The target was molybdopterin synthase from Methanosarcinales archaeon ANME-1 ERB7, possibly a single domain of it.

Target sequence: MITEQDISIDGAVRAMKKSDIGAIVTFIGAVRADEGLKGMAVEIKDNAQAELEQLKRDAVDTFDIEAVEIIHRHGLLEVGDDIVAILVGAKHRTEAFRACEYLIDLLRINETIRLKELR

Starting nanobody, numbered sequentially along the chain: QVQLQESGGGLVQPGGSLRLSCAASGTKSMLYTVGWYRQAPGKERELVASIFRSGRILYAESVEGRFTISRDNVKNTLYLQMNSLKPEDTAMYYCRDQVLGSWGQGTQVTVSS

In silico complex, binder last:
Amino acid sequence: MITEQDISIDGAVRAMKKSDIGAIVTFIGAVRADEGLKGMAVEIKDNAQAELEQLKRDAVDTFDIEAVEIIHRHGLLEVGDDIVAILVGAKHRTEAFRACEYLIDLLRINETIRLKELR
Amino acid sequence: QVQLQESGGGLVQPGGSLRLSCAASGTKSMLYTVGWYRQAPGKERELVASIFRSGRILYAESVEGRFTISRDNVKNTLYLQMNSLKPEDTAMYYCRDQVLGSWGQGTQVTVSS
């Protein structure tokens, strides 16, 4: 899901809970207060939503996991704003951690969503 | 447990080419969703290219058009063809089996004039 709105982590976690999910791993990426950094511009291409859904399918096809959610903001962000949340639900924690780490890596190389530092 | 061994690194001039190989051995796993990572001195390890179980391929923007990932499922070998090499490609290159989280020992690529 791509949105301009703030990310509700509690809402996303509650929406993922199911009886067959024993672990939920959450990654939150935020704009850091680096020296000289004033904010972040997040630009998206027309196919960004479709590519996010494909990455979720790739994770489910690769790992033994039950659910994946990716919430990515776009537009102009300030220092301290959340950029992205990745949630992975699985029966056991190892698969959830592995899939979450891989999704982070995939998003960093994803060309349909571009992060530009504003200095 | 899968054992991964990278090879094919070396010293090359800017504009040159190298072909990396990652041979997999072990008791059970085949490389279905696998990737190449690199780590330059003082930097975090970063994903360079991934090939999914489906055959879908993704590249980091910094290498797209210059690098080609491929695999041979019969030989359990992953490849990275690196063309038009630049000094910023200098790093230790690792292959990884994403399902098992296994890493190879790495192979050094150095691009310098």

All structures and binding outcomes below were predicted by computation, and none was measured.

## Mutant 1: L100S

Binder L100, in CDR3, made a backbone hydrogen bond to target R98. In the presence of L100S, predicted binding was enhanced, and this mutant became the working design. Serine kept the bond, so the leucine side chain was apparently dispensable. Elsewhere, binder R53 settled against target D61, while binder E61 lost its salt bridge to target R114. These shifts did not clearly explain the gain.

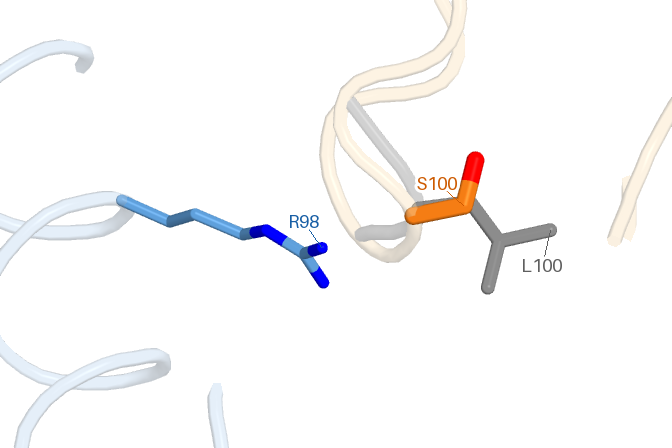
L100S beside target R98, with the old side chain in gray, the new one in orange and target residues in blue. Only one of the repeated predictions is pictured each time, with dashes for its possible hydrogen bonds; the text follows the consensus of the predictions, so the two can differ.

## Mutant 2: L58F

Binder L58, in CDR2, only grazed target E51, L55, L106 and I109. The L58F mutant's affinity was estimated to be far lower than that of the working design. The binder adopted a different pose, with F58 against target L118 and R119. The rigid ring may have fitted poorly at the original site.

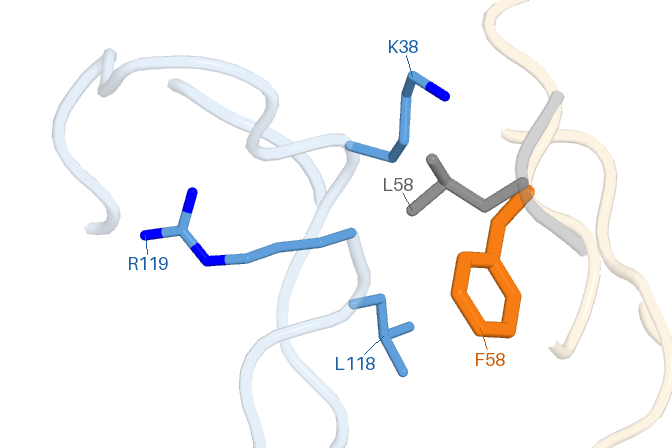
L58F with target K38, L118 and R119, the old binder laid onto the new pose.

## Mutant 3: R56G, S100R

Binder R56, in CDR2, formed salt bridges with target E51 and D58 and lay against Q54, while binder S100 bonded through its backbone to target R98. Together, R56G and S100R severely hurt predicted binding. No reliable pose emerged. Glycine removed a charge suited to the acidic patch, and arginine added one near target R98, so either could have been responsible.

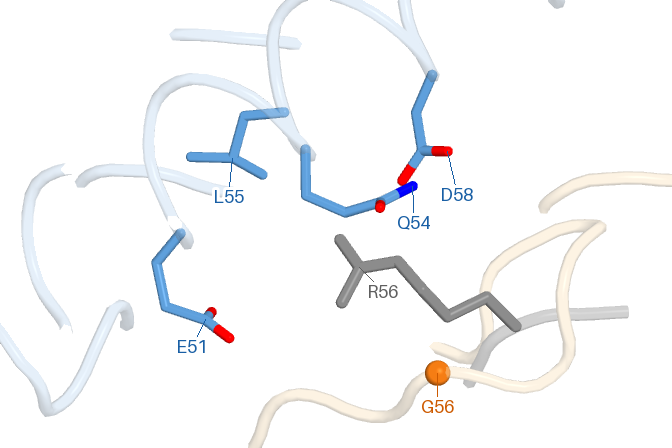
R56G with target E51, Q54, L55 and D58.

## Mutant 4: S54D, Y59L, S100H

In CDR2, binder S54 and Y59 lightly brushed target D61 and I109, respectively, and in CDR3 S100 held the backbone bond to target R98. The net prediction for S54D, Y59L and S100H was much poorer binding. Binder D54 made no stable contact, perhaps repelled by target D61, while L59 and H100 kept their predecessors' contacts. Binder L58 closed on target I109, but binder R56 lost its salt bridge to target E51.

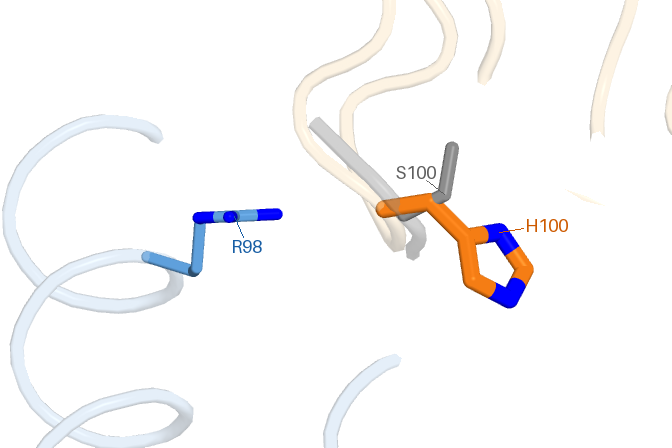
S100H beside target R98.

## Mutant 5: R96N, V99W, S100L

Within CDR3, binder R96 formed a salt bridge with target E101, and V99 and S100 made backbone hydrogen bonds to target R98. Introduced together, R96N, V99W and S100L greatly compromised the computed affinity. The binder could not be placed with confidence. Loss of the charge pair or crowding by tryptophan was a plausible cause, and the favorable first replacement had also been undone.

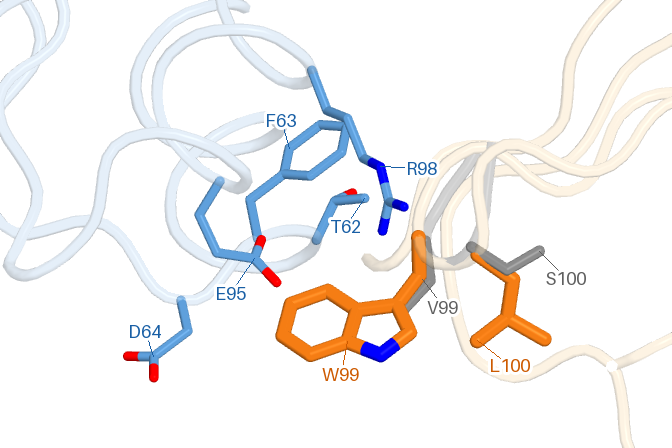
V99W and S100L with target T62, F63, D64, E95 and R98, the mutant laid onto the earlier pose.

## Mutant 6: R53E, Y59K, Q98Y

Binder R53, in CDR2, rested on target D61, binder Y59 skimmed target I109, and binder Q98, in CDR3, lay against target Y102. Bearing R53E, Y59K and Q98Y, the binder was predicted to bind far less strongly. Its pose became uncertain. Placing glutamate beside target D61 may have caused repulsion, although this replacement was not tested alone.

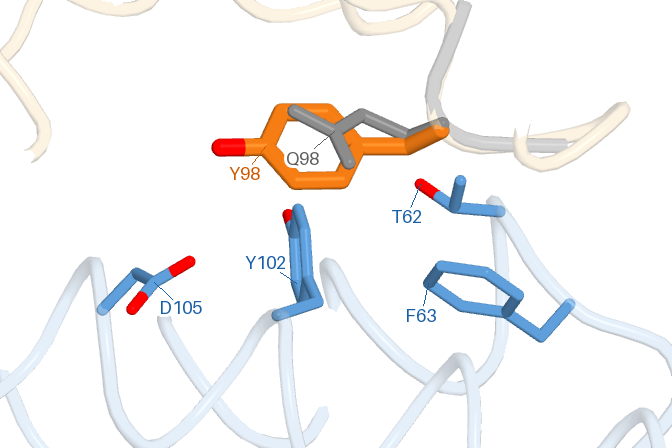
Q98Y with target T62, F63, Y102 and D105.

## Mutant 7: Q98Y, G101D

Binder Q98 contacted target Y102, and binder G101, in CDR3, made only slight contact with target R98. With Q98Y and G101D present, modelled binding was sharply diminished. Binder Y98 reached target F63 and Y102 and made a backbone bond to R98, which binder D101 also touched. Binder E61 regained target R114. However, hydrogen bonds from binder S50 to target Y102 and from binder S100 to target R98 disappeared, possibly outweighing the gains.

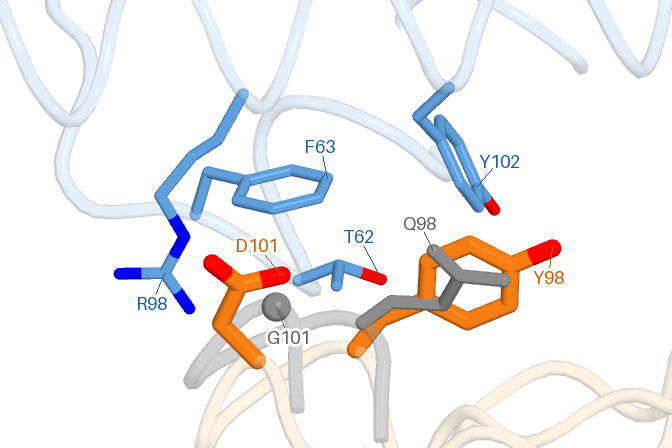
Q98Y and G101D with target T62, F63, R98 and Y102.

## Mutant 8: F52Y, R96F, G101K

Binder F52, in CDR2, lay against target D58, Y102 and L106. Binder R96 paired with target E101, and binder G101 grazed target R98. The affinity of the F52Y, R96F, G101K mutant was estimated to be far below that of the working design. No dependable pose was found. The lost salt bridge, a lysine near target R98 or an added hydroxyl in a close-fitting site could each have contributed.

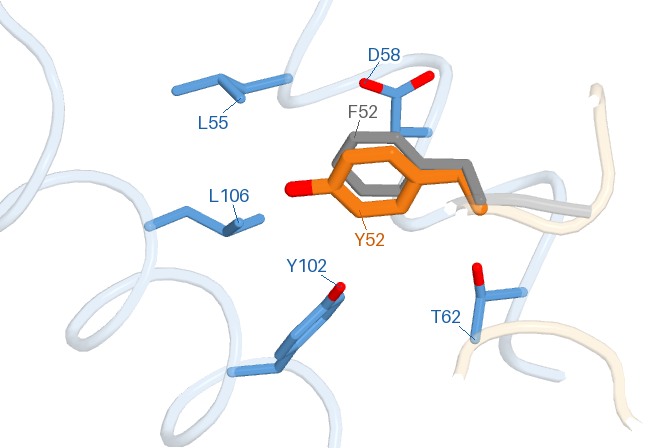
F52Y with target L55, D58, T62, Y102 and L106, the mutant laid onto the earlier pose.

## Mutant 9: Y59F

Binder Y59 had only marginal contact with target I109. Y59F left predicted binding essentially unchanged and was not carried forward. Phenylalanine made the same faint contact, suggesting that the tyrosine hydroxyl contributed little.

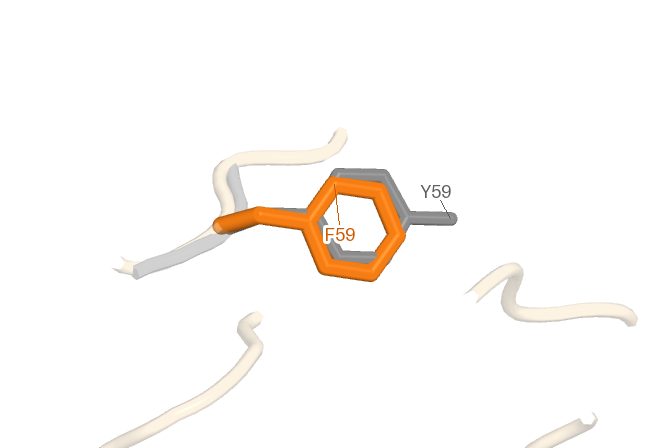
Y59F, with no target residue close enough to be drawn.

## Mutant 10: Q98T, S100N

Binder Q98 sat against target Y102, and binder S100 made its backbone bond to target R98. For Q98T with S100N, the computed result was much poorer binding. Binder T98 touched target F63 as well as Y102, and N100 kept the bond, while binder R53 left target D61. These modest changes did not account for so large a decline.

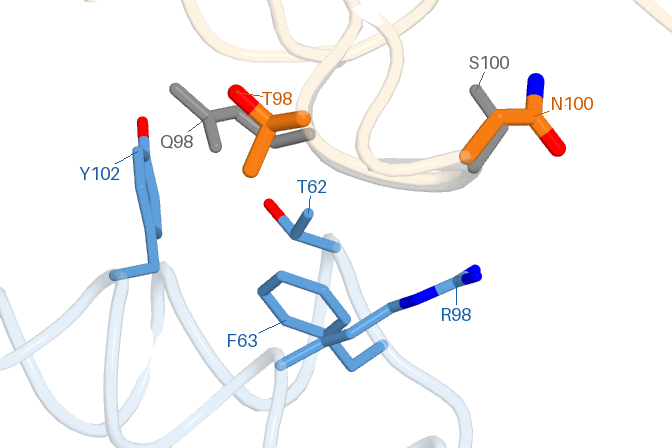
Q98T and S100N with target T62, F63, R98 and Y102.

## Mutant 11: Y59L, R96L

Binder Y59 brushed target I109, and binder R96 bridged to target E101. Introducing Y59L and R96L gave a severely compromised predicted affinity. L59 remained peripheral, and L96 had no stable partner. The binder also lost the links from E44 to target R108 and from S100 to target R98, while gaining a salt bridge from E61 to target R114 and a backbone bond from Q98 to target R98. Removing the partner of target E101 was a likely contributor.

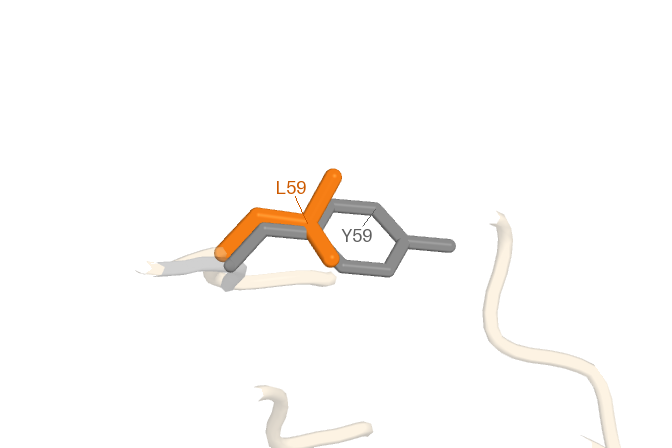
Y59L, with no target residue close enough to be drawn.

## Mutant 12: L58R, Y59R

Binder L58 sat loosely by target E51, L55, L106 and I109, and binder Y59 just reached I109. Carrying L58R and Y59R, the binder was expected to bind much less strongly. It had no convincing pose, leaving no contacts to show whether one arginine or the adjacent pair was responsible.

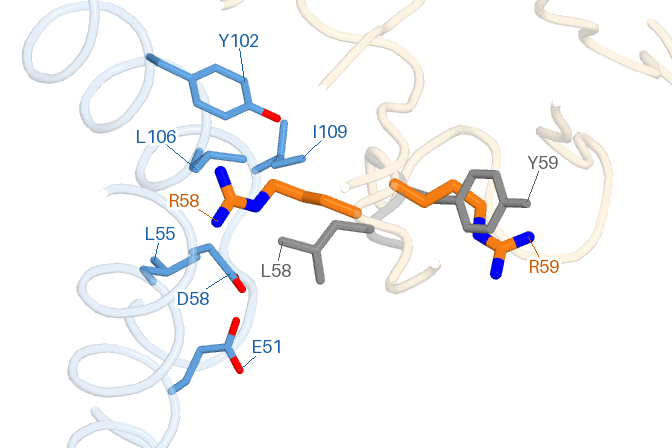
L58R and Y59R with target E51, L55, D58, Y102, L106 and I109, the mutant laid onto the earlier pose.

## Mutant 13: S50D, F52Y, Y59F

Binder S50, in CDR2, hydrogen-bonded to target Y102. Binder F52 contacted target D58, Y102 and L106, and binder Y59 skimmed target I109. In the presence of S50D, F52Y and Y59F, predicted binding was greatly diminished. No pose could be trusted. Because Y59F alone had been neutral, the likelier causes were a partly buried aspartate at position 50 or the extra hydroxyl at 52.

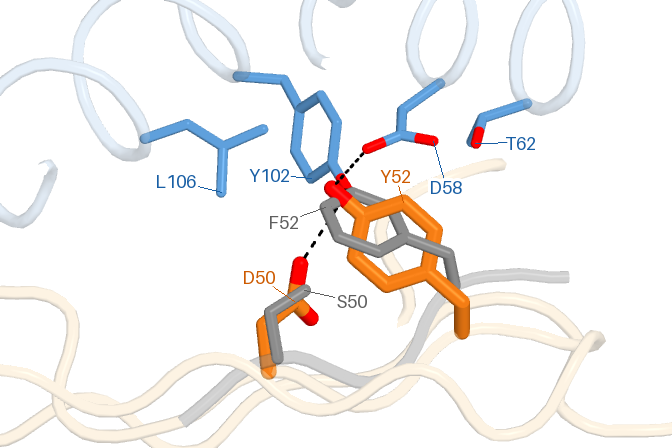
F52Y and S50D with target D58, T62, Y102 and L106.

## Mutant 14: L58N, Y59V

Binder L58 lightly touched target E51, L55, L106 and I109, and binder Y59 grazed I109. The estimated affinity of the L58N, Y59V mutant fell far short of the working design's. Binder N58 lay against target L106, and V59 stayed at the margin. A short polar amide may have suited that leucine poorly, or losing the ring at 59 may have unsettled CDR2.

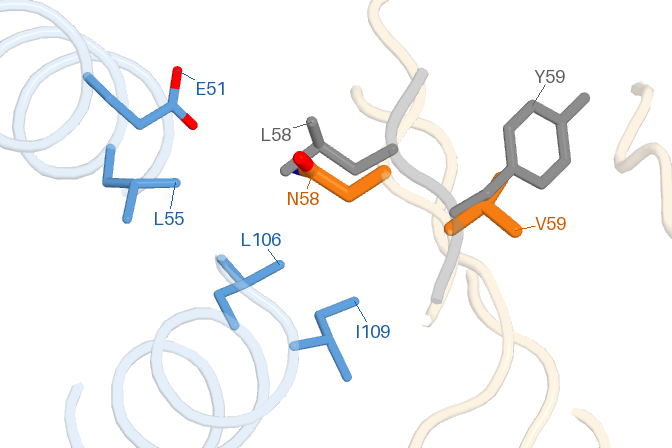
L58N and Y59V with target E51, L55, L106 and I109.

## Mutant 15: S54R, Q98F, V99A

Binder S54 lay just within reach of target D61, binder Q98 rested on target Y102, and binder V99 bonded through its backbone to target R98. Combined, S54R, Q98F and V99A badly hurt modelled binding. Binder R54 gained a salt bridge to target D61, F98 contacted target F63 and Y102, and A99 kept the backbone bond. As in mutant 7, binder S50 lost its hydrogen bond to target Y102, though the cause of the decline remained unclear.

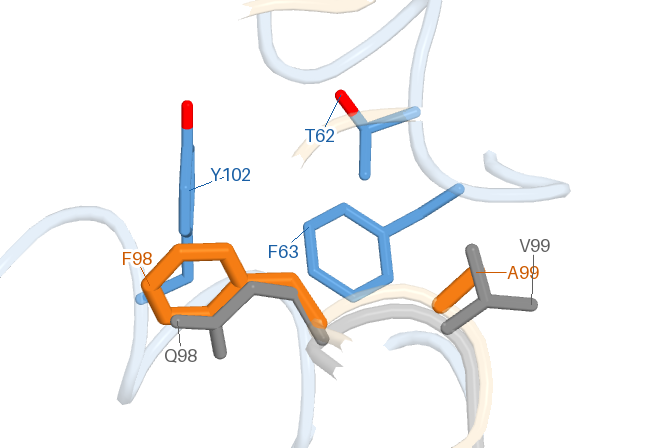
Q98F and V99A with target T62, F63 and Y102.

## Mutant 16: V34A, L58R, V99P

Binder V34, in CDR1, had no stable target contact. Binder L58 grazed target E51, L55, L106 and I109, and binder V99 made a backbone bond to target R98. The overall prediction for V34A, L58R and V99P was improved binding, and this mutant became the working design.

A34 stayed clear of the target, while binder R58 formed a salt bridge with target E51. P99 kept the backbone bond and lay against target T62. Binder R53 and E61 gained salt bridges to target D61 and R114, respectively. Better charge pairing and a stiffer CDR3 may have helped, but neither was isolated. Since mutant 12 also contained L58R, its effect apparently depended on the accompanying replacements.

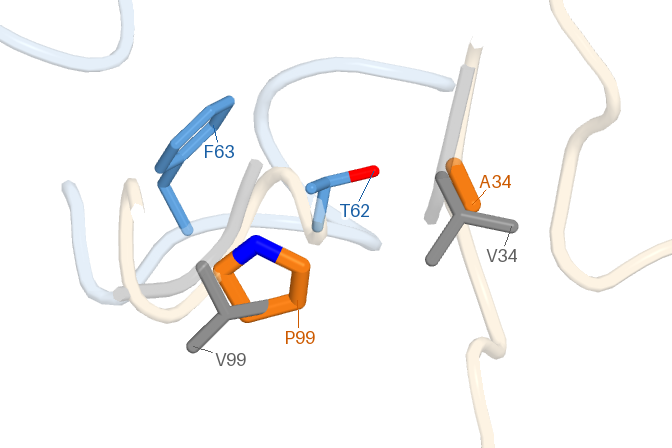
V99P and V34A with target T62 and F63.

## Mutant 17: F52T, Q98F

Binder F52 contacted target D58, Y102 and L106, and binder Q98 lay against target Y102. Introduced together, F52T and Q98F improved the predicted affinity, and both were retained.

Binder T52 touched only target D58, and F98 rested on target Y102. Binder R58 added a salt bridge to target D58 and contacts with L55 and L106, while binder R53 lost its bridge to target D61. The smaller threonine may have made room for R58, with F98 supplying an aromatic partner for target Y102. Q98F had also appeared in the poorer mutant 15, so it could not be credited alone.

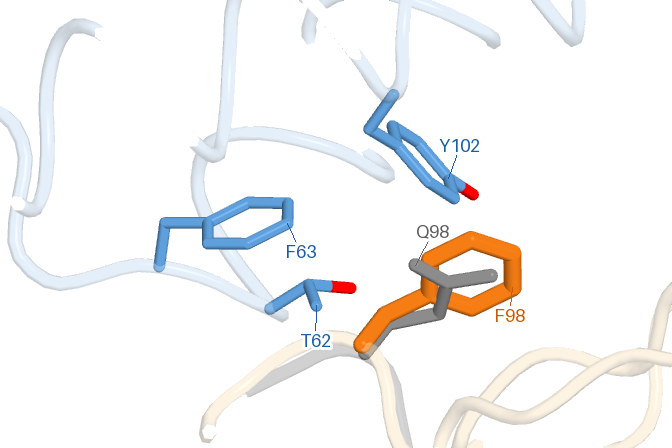
Q98F with target T62, F63 and Y102.

## Final design and target preferences

Mutant 17 was the best design overall, carrying V34A, F52T, L58R, Q98F, V99P and L100S. It had a confidently modelled interface and was predicted to bind far better than the starting nanobody.

Final sequence: QVQLQESGGGLVQPGGSLRLSCAASGTKSMLYTAGWYRQAPGKERELVASITRSGRIRYAESVEGRFTISRDNVKNTLYLQMNSLKPEDTAMYYCRDFPSGSWGQGTQVTVSS

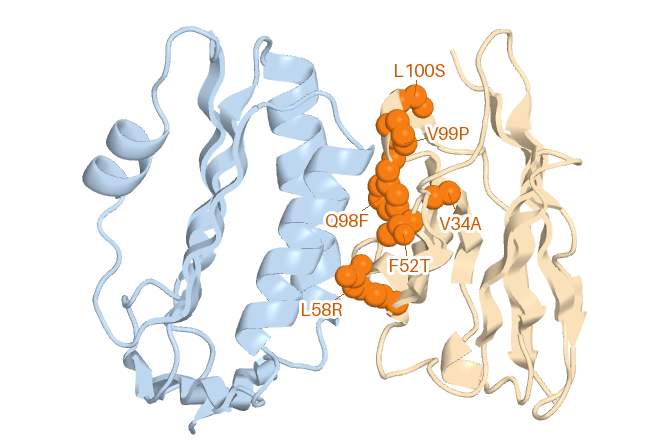
The final complex, with the target in pale blue, the binder in pale orange and side chains that differ from the start as orange spheres.

The predictions favored positive charge facing the acidic residues of the target's helices. Binder R56 paired with target D58 and hydrogen-bonded to Q54, binder R96 paired with target E101, and binder R58 bridged target E51 and D58 while lying along L55 and L106. The best arrangement combined R58 with a small threonine at binder position 52.

In CDR3, the favored combination placed phenylalanine at 98 against target Y102, proline at 99 against target T62, and a small serine at 100, with the backbone at 99 and 100 bonding to target R98. Unchanged binder residues completed the interface: T33 hydrogen-bonded to target T62 and Y37 to target D105, nonpolar L47 covered target L106 and I109, A60 touched target I109, and E61 paired with target R114.

The predictions disfavored phenylalanine at binder position 58. They also disfavored every mutant that removed R56 or R96, put an acid at 50, 53 or 54, placed tyrosine at 52 or 98, lost the aromatic ring at 59, or replaced S100 or G101. Those replacements came only in combinations, so their individual effects remained uncertain. Additional contacts did not by themselves ensure better predicted binding.